# Redesigning a minibinder for ureidoglycolate lyase, step by step

The target is ureidoglycolate lyase from Acuticoccus, possibly one domain of it.

Target sequence: MTGQDLVAVWATPDSFAPYGALVPVPQDGARVPLPETFPGERTAGEPRLAMNAIAPAAGAVPLMLERHPYSVQMFVPLGEEPLLAVVASPDLDRPGRGDLRAFKIPARHAVVYRAGTWHLGMAALTGPTAFAVFIRRMADGRDTEFFDLQGVAEIVV

Starting binder sequence: MTKEEGLEILRKIINDEIEDVEEGKKELVKVIIKALPEEFELLKASNFFSIDADEDNSDIKANGFDADSSDAEIKKFLKALAQYLLRELEKQ

This is the structural model for those sequences.
């Protein structure tokens, strides 16, 4: 049940770019599109929109990674709490522990994962919150892949 | 539940021997609760998996799945989780 810690750092658009985009929630009167694809991606499936209520992770978390090779996944904050993302590059078929990056997502920023970005479940940073999530789903199940790193980590925030 | 009983259930899930997805969920939750209590507490606390703790209301899903997830996707998740749990149970 013990493992090495992952140290979370505040994300910037540049540091997060290998994994996806960060998009500030607009101010009154503004409208900002979210990227539904990134260059070279082939998206498929039916659109699904949902809302998740989440809490901060408590203690160590299993390093079971998930990815969606044929869709981006968007997380739009519904509260003021920063989010916590743990990701690895979509270019890797078999990510190792050294490929993991933990990010503190600035408050009031949407997160859009590239198709194929490996991830743990999105968590709240310090207190409970919620987000809207958009993804495309395919009925044959091929848009979901798992990879188990066979361990746990604590995320140091 | 004994270690060997738990391992048998997990192997059935991994080998696609349980056709009904809802039965697979119930069997998996049974193993977690009865054979892997430390993993049960870890999974409850982590917020990366959603687990209902009652056998009558047993449900398990990765964050990001919903009611529209296909049987194929759910089976993929159950197999991946069963493989993880099998490794943890073998350590005991």
């Amino acid at each position: 049940m013990t493992g090495q810690d992952l140290v979370a750092v505040w994300a910037t658009p540049d540091s997060f770019a290998p994994y996806g985009a960060l998009v500030p929630v607009p101010q009154d009167g503004a409208r900002v599109p979210l990227p539904e694809t990134f260059p070279g991606e082939r998206t498929a499936g039916e659109p699904r929109l949902a809302m998740n209520a989440i809490a901060p992770a408590a203690g160590a978390v299993p390093l079971m990674l998930e990815r969606h090779p044929y869709s981006v996944q968007m997380f739009v904050p519904l509260g003021e709490e920063p989010l916590l993302a743990v990701v690895a590059s979509p270019d890797l078929d078999r990510p190792g522990r050294g490929d993991l990056r933990a990010f503190k997502i600035p408050a009031r920023h949407a997160v859009v994962y590239r198709a194929g970005t490996w991830h743990l479940g999105m968590a709240a940073l310090t207190g409970p919150t919620a987000f809207a999530v958009f993804i495309r789903r395919m009925a044959d199940g091929r848009d979901t892949e798992f990879f188990d790193l066979q361990g746990v980590a604590e995320i140091v925030v | 539940m004994t270690k060997e009983e738990g391992l048998e259930i997990l192997r059935k899930i991994i080998n696609d021997e349980i056709e009904d997805v809802e039965e697979g969920k119930k069997e998996l939750v049974k193993v977690i609760i009865k054979a892997l209590p430390e993993e049960f507490e870890l999974l409850k606390a982590s917020n990366f998996f959603s687990i209902d703790a009652d056998e009558d209301n047993s449900d398990i899903k990765a964050n990001g799945f919903d009611a529209d997830s296909s049987d194929a996707e759910i089976k993929k998740f159950l197999k991946a989780l069963a493989q993880y749990l099998l490794r943890e149970l073998e350590k005991q």

The structures and effects described here are likely but unverified: all were computed with a structural model, none measured.

## 1. N47K, D66L and K76D

Annotation for N47K, D66L and K76D together: predicted to be strongly affinity-reducing. In the parent, binder N47 sat in a loop and its side chain hydrogen-bonded to the backbone of target P56. K76, on helix 4, did the same with G141 and T144, while D66 only came near A50. The model could not place the triple mutant reliably, so its new contacts are unknown. One likely factor is K76D, which swaps a long, positive side chain for a short, negative one. The parent stayed as it was.

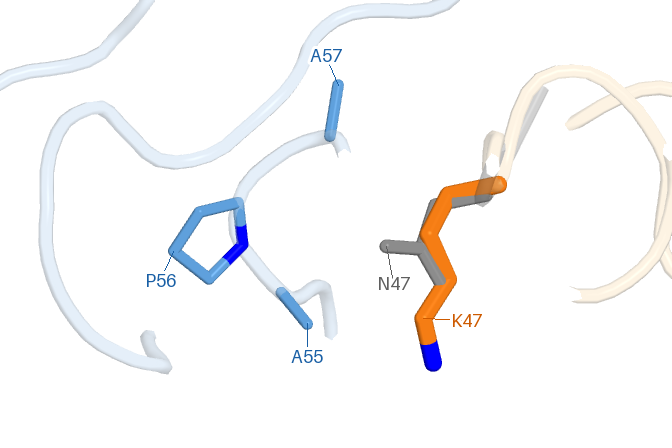
N47K laid onto the earlier design's pose, with the old side chain in gray, the new one in orange and target residues A55, P56 and A57 in blue. In every panel, a dashed line is a polar contact in that particular model; the text counts only contacts that most of the models share.

## 2. A45L, S46E and E73N

With A45L, S46E and E73N introduced, the predicted affinity of the binder for the target fell sharply. On helix 3, A45 paired backbone to backbone with target A58 and S46 rested against V61. On helix 4, E73 formed a salt bridge with R137. No dependable pose emerged for the mutant. Asparagine is uncharged and cannot keep that salt bridge, which may have contributed, but the three mutations were not separated. None was kept.

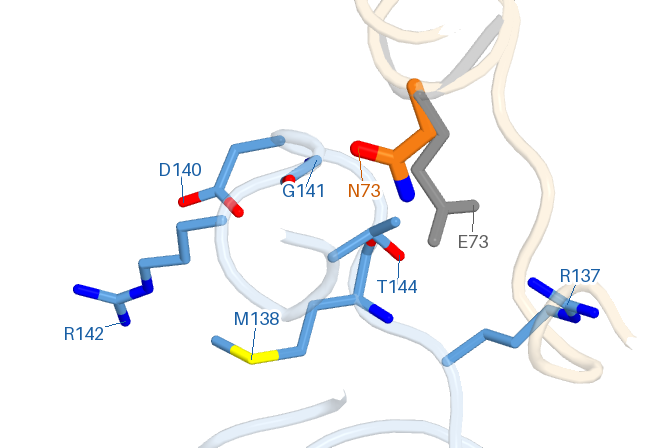
E73N laid onto the earlier design's pose, with target residues R137, M138, D140, G141, R142 and T144.

## 3. L42I, F48M and R87E

Carrying L42I, F48M and R87E, the complex with the target appears about as stable as the parent in the model. I42 kept its contact with target P62 but lost A60, and M48 kept L120 while adding V61. R87 had bridged to D148; E87 placed a negative charge near that same acid, yet hydrogen-bonded to Q150. The likely reading is that small gains and losses offset one another. The parent was not replaced.

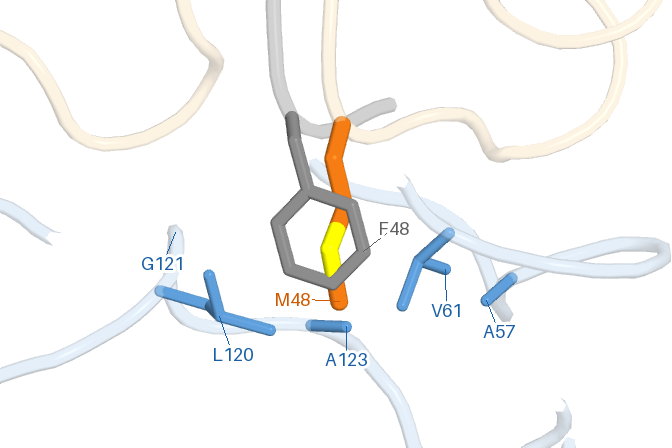
F48M on the binder loop, with target residues A57, V61, L120, G121 and A123.

## 4. E38V, D66L and A80E

What E38V, D66L and A80E do together, basically, is reduce binding by a large margin, according to the prediction. E38 had no steady target contact and D66 had only a marginal one, near A50. A80, on helix 4, lay against target M64 and F146. The mutant's pose was not reliable, but a charged glutamate is a poor match for those two apolar side chains, so A80E is a plausible contributor. The parent carried on unchanged.

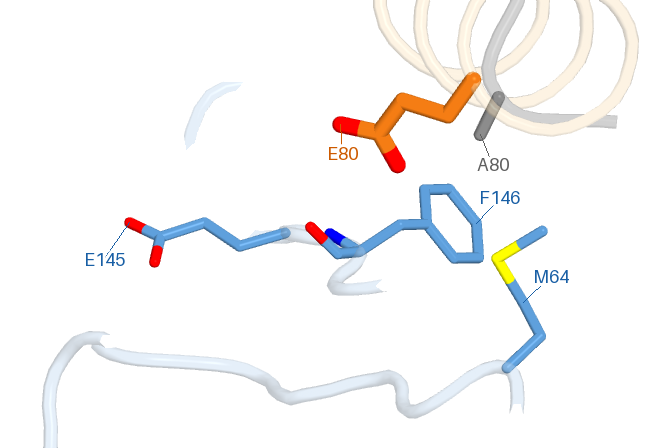
A80E laid onto the earlier design's pose, with target residues M64, E145 and F146.

## 5. E39I, F48Y, F49H and F77M

Annotation for E39I, F48Y, F49H and F77M together: predicted to be strongly affinity-reducing. In the parent, F48 touched target L120, F77 lay against F146, F49 was at the edge of M64, and E39 had no steady contact. The mutant could not be placed with confidence. Both F49H and F77M remove a phenylalanine near apolar target residues, which may matter, though the contacts cannot say which mutation did the damage. All four were dropped.

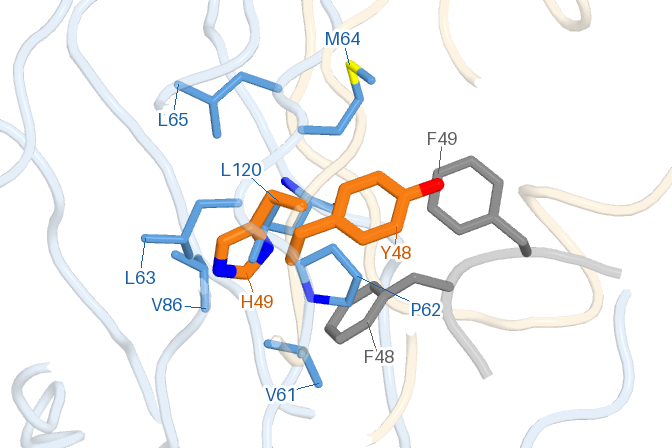
F48Y and F49H laid onto the earlier design's pose, with target residues P62, V61, L63, M64, L65, V86 and L120.

## 6. N47V, F77Q, A80P and L81Y

With N47V, F77Q, A80P and L81Y introduced, the predicted affinity for the target dropped steeply. N47 lost a side chain able to hydrogen-bond to the P56 backbone, and F77 gave up its aromatic ring beside F146. A80 had contacted M64 and F146, with L81 just reaching M64. Again the model offered no trustworthy pose. Proline inside helix 4 probably disturbed the helix itself, but the mutations were tested only as a group. The parent remained in place.

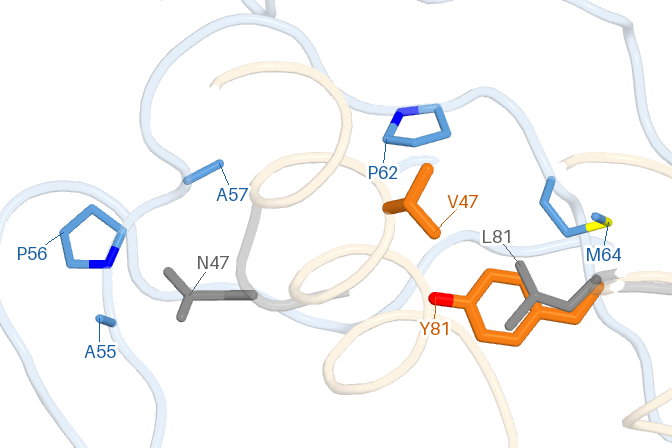
N47V and L81Y laid onto the earlier design's pose, with target residues A55, P56, A57, P62 and M64.

## 7. E73D

Carrying E73D, the complex with the target appears more stable than the parent in the model. E73 had formed a salt bridge with target R137; the shorter D73 hydrogen-bonded to T144 instead. Nearby, K76 gained contact with G141, while G64 lost its backbone hydrogen bond to R137. A shorter acid may simply suit this spot better, although the contact changes alone do not fully account for the gain. E73D was carried forward.

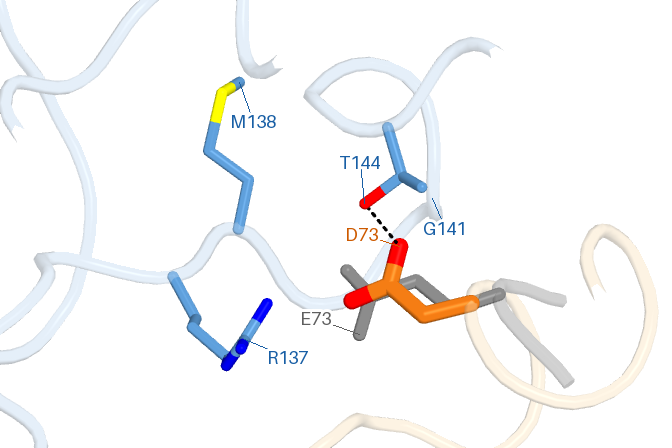
E73D on helix 4, with target residues R137, M138, G141 and T144.

## 8. F48L, F49L and S70A

What F48L, F49L and S70A do together, basically, is reduce binding, by the model's estimate. F48 had been in contact with target A57, V61, L120 and A123, whereas L48 was left only grazing P62. F49 had lain against P62, and L49 kept no steady contact. A70 still touched A139, as S70 had. The loss of two aromatic rings from this apolar patch is the likeliest explanation. None of the three was retained.

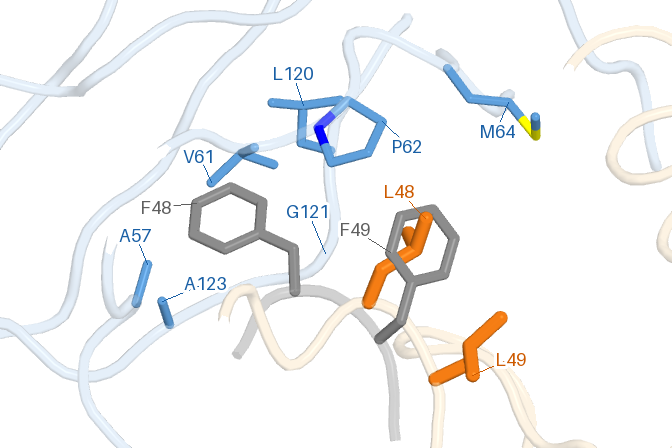
F48L and F49L, with target residues A57, V61, P62, M64, L120, G121 and A123.

## 9. F48Y, D66E and Y84R

Annotation for F48Y, D66E and Y84R together: predicted to be strongly affinity-enhancing. Y48 kept target V61, L120 and A123 and added G121. E66 lost the salt bridge that D66 had made with R137. On helix 4, Y84 had touched P62 and M64; R84 kept P62, formed a salt bridge with D148, and hydrogen-bonded to the backbone of G151. Those new polar contacts probably helped, but the three mutations arrived together. All three joined E73D in the parent.

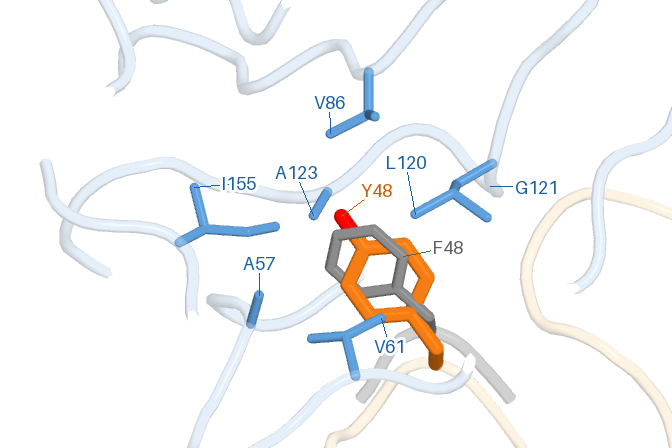
F48Y, with target residues A57, V61, V86, L120, G121, A123 and I155.

## 10. S46N, S50P, F65V and E90K

With S46N, S50P, F65V and E90K introduced, the predicted affinity of the binder for the target rose. N46 kept the contact with target V61, added P62, and hydrogen-bonded to the backbone of A60. V65 lost most of what F65 had held, including contacts with E66, T144 and F146. Positions 50 and 90 had no steady target contact before or after. The added hydrogen bond at N46 may have contributed, though no single mutation can be credited. All four were carried forward.

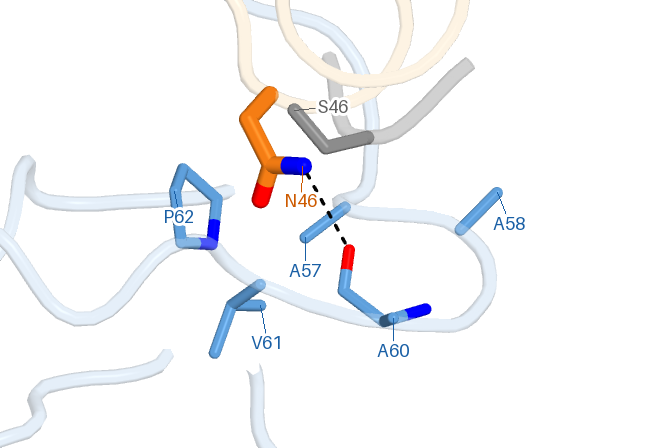
S46N on helix 3, with target residues A57, A58, A60, V61 and P62.

## 11. E66S

Carrying E66S, the complex with the target appears less stable than the parent in the model. E66 had come only marginally close to target N52 and R137, and S66 stayed near R137 alone. Elsewhere, N47 lost its hydrogen bond to the A55 backbone, while Y48 gained P62 and M64. Serine removes a negative charge near positive R137, which is a reasonable explanation for the loss. E66 was kept.

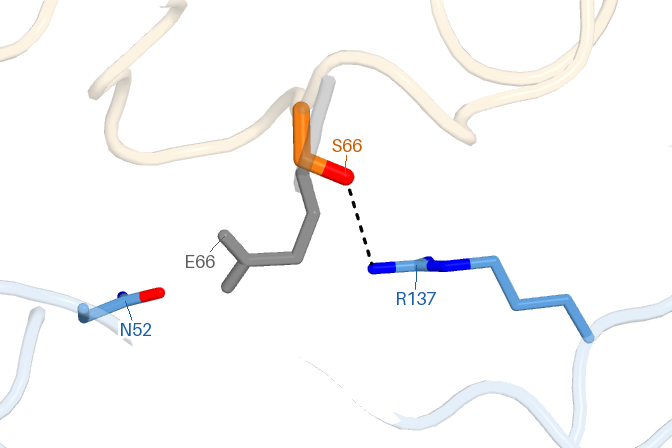
E66S on the binder loop, with target residues N52 and R137.

## 12. R84Y

What R84Y does, basically, is reduce binding, the model predicts. This mutation put back the starting residue at position 84. R84 had contacted target P62, bridged to D148 and hydrogen-bonded to the backbone of G151; Y84 touched only M64. D73 regained a salt bridge with R137, but that did not make up the difference. Tyrosine carries no positive charge to pair with D148, the probable reason for the drop. The parent held on to R84.

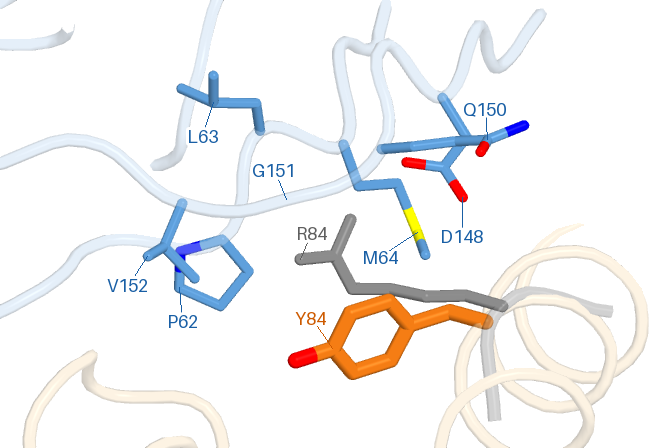
R84Y on helix 4, with target residues P62, L63, M64, D148, Q150, G151 and V152.

## 13. L28I, N47G, V65L and S69A

Annotation for L28I, N47G, V65L and S69A together: predicted to be roughly affinity-neutral. G47 lost N47's contact with target I54 and its hydrogen bond to the A55 backbone. L65 made firmer contact with F146 than V65 had, and D73 regained its salt bridge with R137. Residue 28 touched nothing on the target, and residue 69 stayed at the edge of R137. The gains may have covered the loss at N47. The parent did not change.

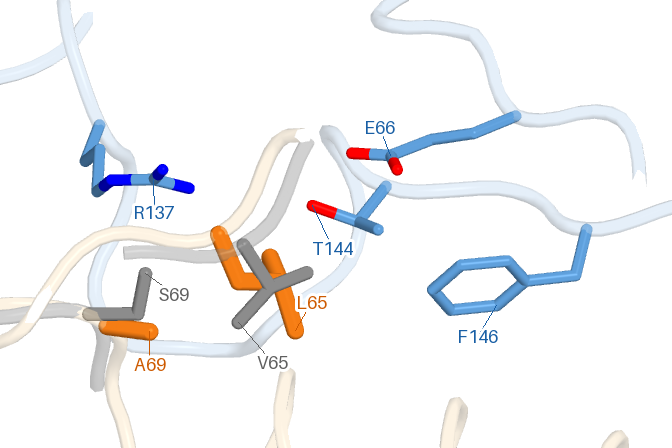
V65L and S69A on the binder loop, with target residues E66, R137, T144 and F146.

## 14. F77E

With F77E introduced, the predicted affinity for the target fell by a large margin. F77 had lain against target M64 and F146. E77 still reached F146 but lost M64, and S70 lost its hydrogen bond to the backbone of A139. Here the mutation was tested alone, so the drop belongs to it. A negative charge is likely a poor substitute for an aromatic ring in this apolar pocket. F77 stayed.

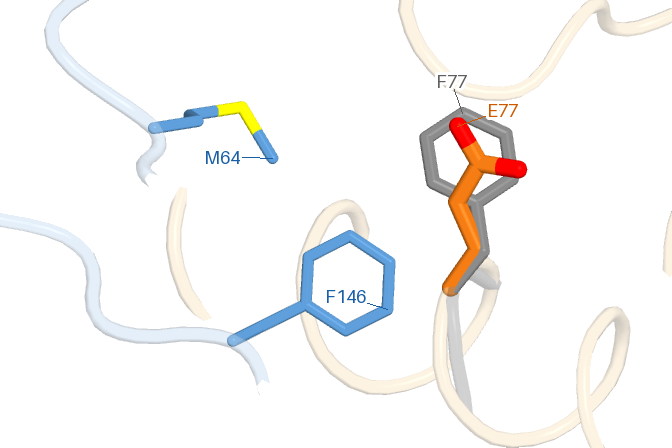
F77E on helix 4, with target residues M64 and F146.

## 15. Y48V, K61Q, D68W and A72Y

Carrying Y48V, K61Q, D68W and A72Y, the complex with the target appears far less stable than the parent in the model. W68 lay against target R48 and A50 but gave up D68's salt bridge with R137. V48 lost the slight contact Y48 had with P62 and M64. Y72 still touched D140, as A72 had, and residue 61 had no steady contact either way. Losing the acid at 68 may have hurt, although D73 picked up a salt bridge with R137. No mutation was kept.

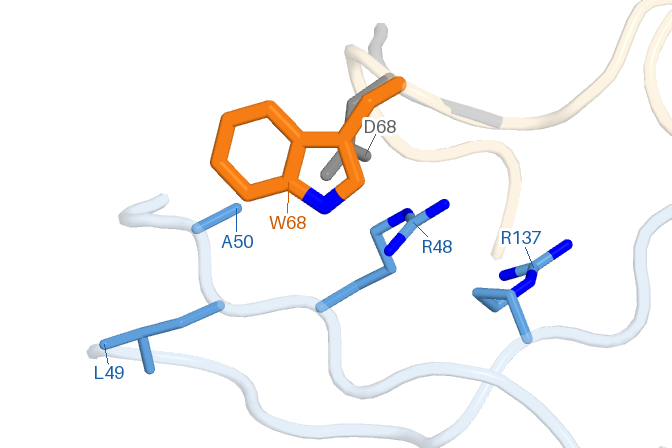
D68W on the binder loop, with target residues R48, L49, A50 and R137.

## 16. L42Y, Y48L, G64R and F77I

What L42Y, Y48L, G64R and F77I do together, basically, is reduce binding severely, in the model's view. L42 had sat against target A60, P62 and V152, F77 against M64 and F146, and G64 had made a backbone hydrogen bond to E66. Y48 was only marginally in contact. With no reliable pose, the new contacts are unknown. Replacing small G64 with bulky arginine may have caused crowding, but the cause cannot be isolated. The parent was left alone.

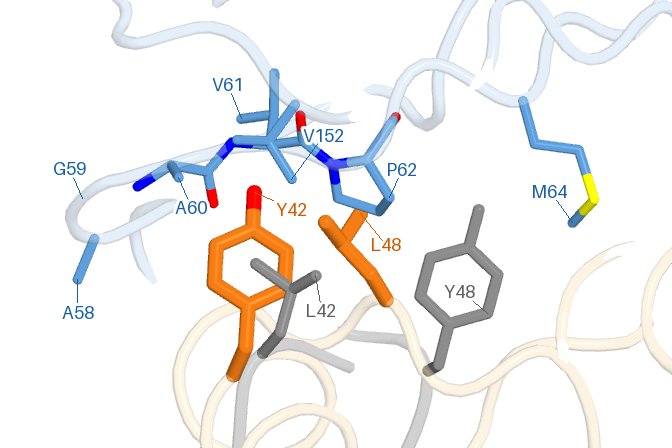
L42Y and Y48L laid onto the earlier design's pose, with target residues A58, G59, A60, V61, P62, M64 and V152.

## 17. F77R

Annotation for F77R: predicted to be strongly affinity-reducing. The parent's F77 rested on target M64 and F146, and the model could not place the arginine variant with any confidence. As a single mutation, it carries the whole effect. A positive charge probably fits poorly beside these apolar side chains. F77 was retained.

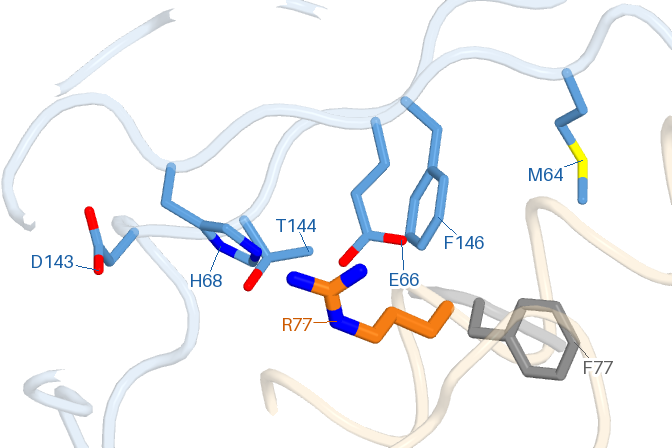
F77R laid onto the earlier design's pose, with target residues M64, E66, H68, D143, T144 and F146.

## 18. Y48W

With Y48W introduced, the predicted affinity of the binder for the target held about steady. W48 made fuller contact with target P62 and M64 than Y48 had. Against that, S70 lost its hydrogen bond to the A139 backbone and L81 lost M64. The larger aromatic ring probably gained locally what was given up elsewhere. Y48 remained in the parent.

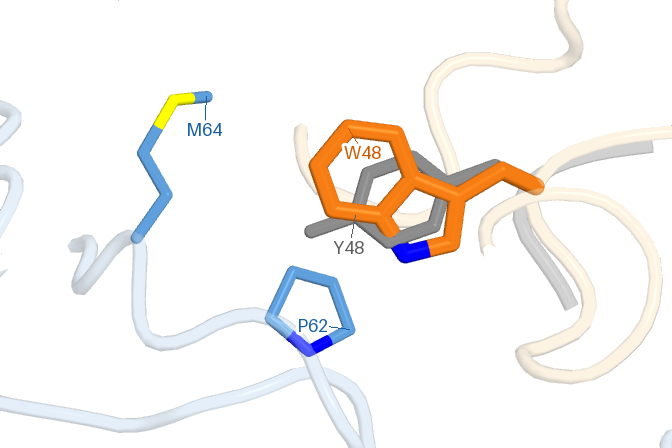
Y48W on the binder loop, with target residues P62 and M64.

## The final design

The overall best is the design from step 10. It carries S46N, F48Y, S50P, F65V, D66E, E73D, Y84R and E90K, and is predicted to bind far better than the starting design, with a confidently modelled interface.

Final binder sequence: MTKEEGLEILRKIINDEIEDVEEGKKELVKVIIKALPEEFELLKANNYFPIDADEDNSDIKANGVEADSSDADIKKFLKALAQRLLRELKKQ

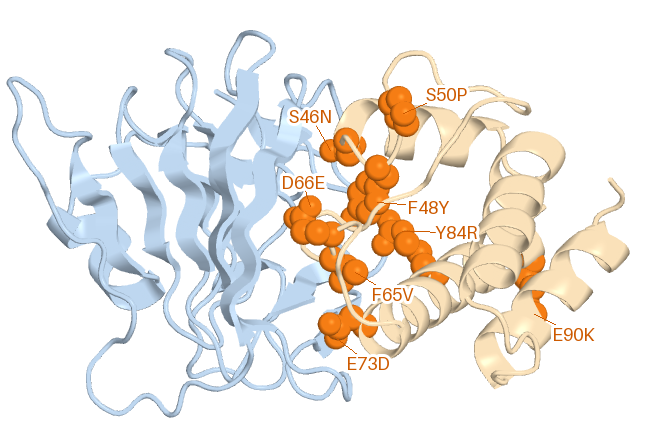
The whole final complex, with the target in pale blue, the binder in pale orange and the side chains that differ from the start as orange spheres.

## What this target wants from a binder

The predictions favor an apolar center flanked by well-placed polar contacts. The clearest position is 77 on helix 4, facing target M64 and F146. It wants phenylalanine: either charge, tested alone, was predicted to be very costly, and methionine, glutamine and isoleucine appeared only in groups that did badly. Nearby, A80 is best left small and apolar, though glutamate and proline there were also tested only in groups.

At the other end of helix 4, position 84 favors arginine, which can pair with target D148; going back to tyrosine was predicted to weaken binding. Position 73 favors aspartate over glutamate. In the loop, position 66 favors an acid near R137, since serine alone was predicted to be worse. D68 also pairs with R137 and seems worth keeping, with less certainty.

Position 48 is more forgiving. Tyrosine and tryptophan looked equivalent, and methionine was tolerated in a group, while leucine and valine appeared only in groups that lost ground. On helix 3, N46 sits well against A60, V61 and P62, but its benefit was never isolated. N47 and R87 make sensible contacts, yet groups that changed them could still break even.

The main things to avoid are charge against M64 and F146, and the loss of the charges that face D148 and R137.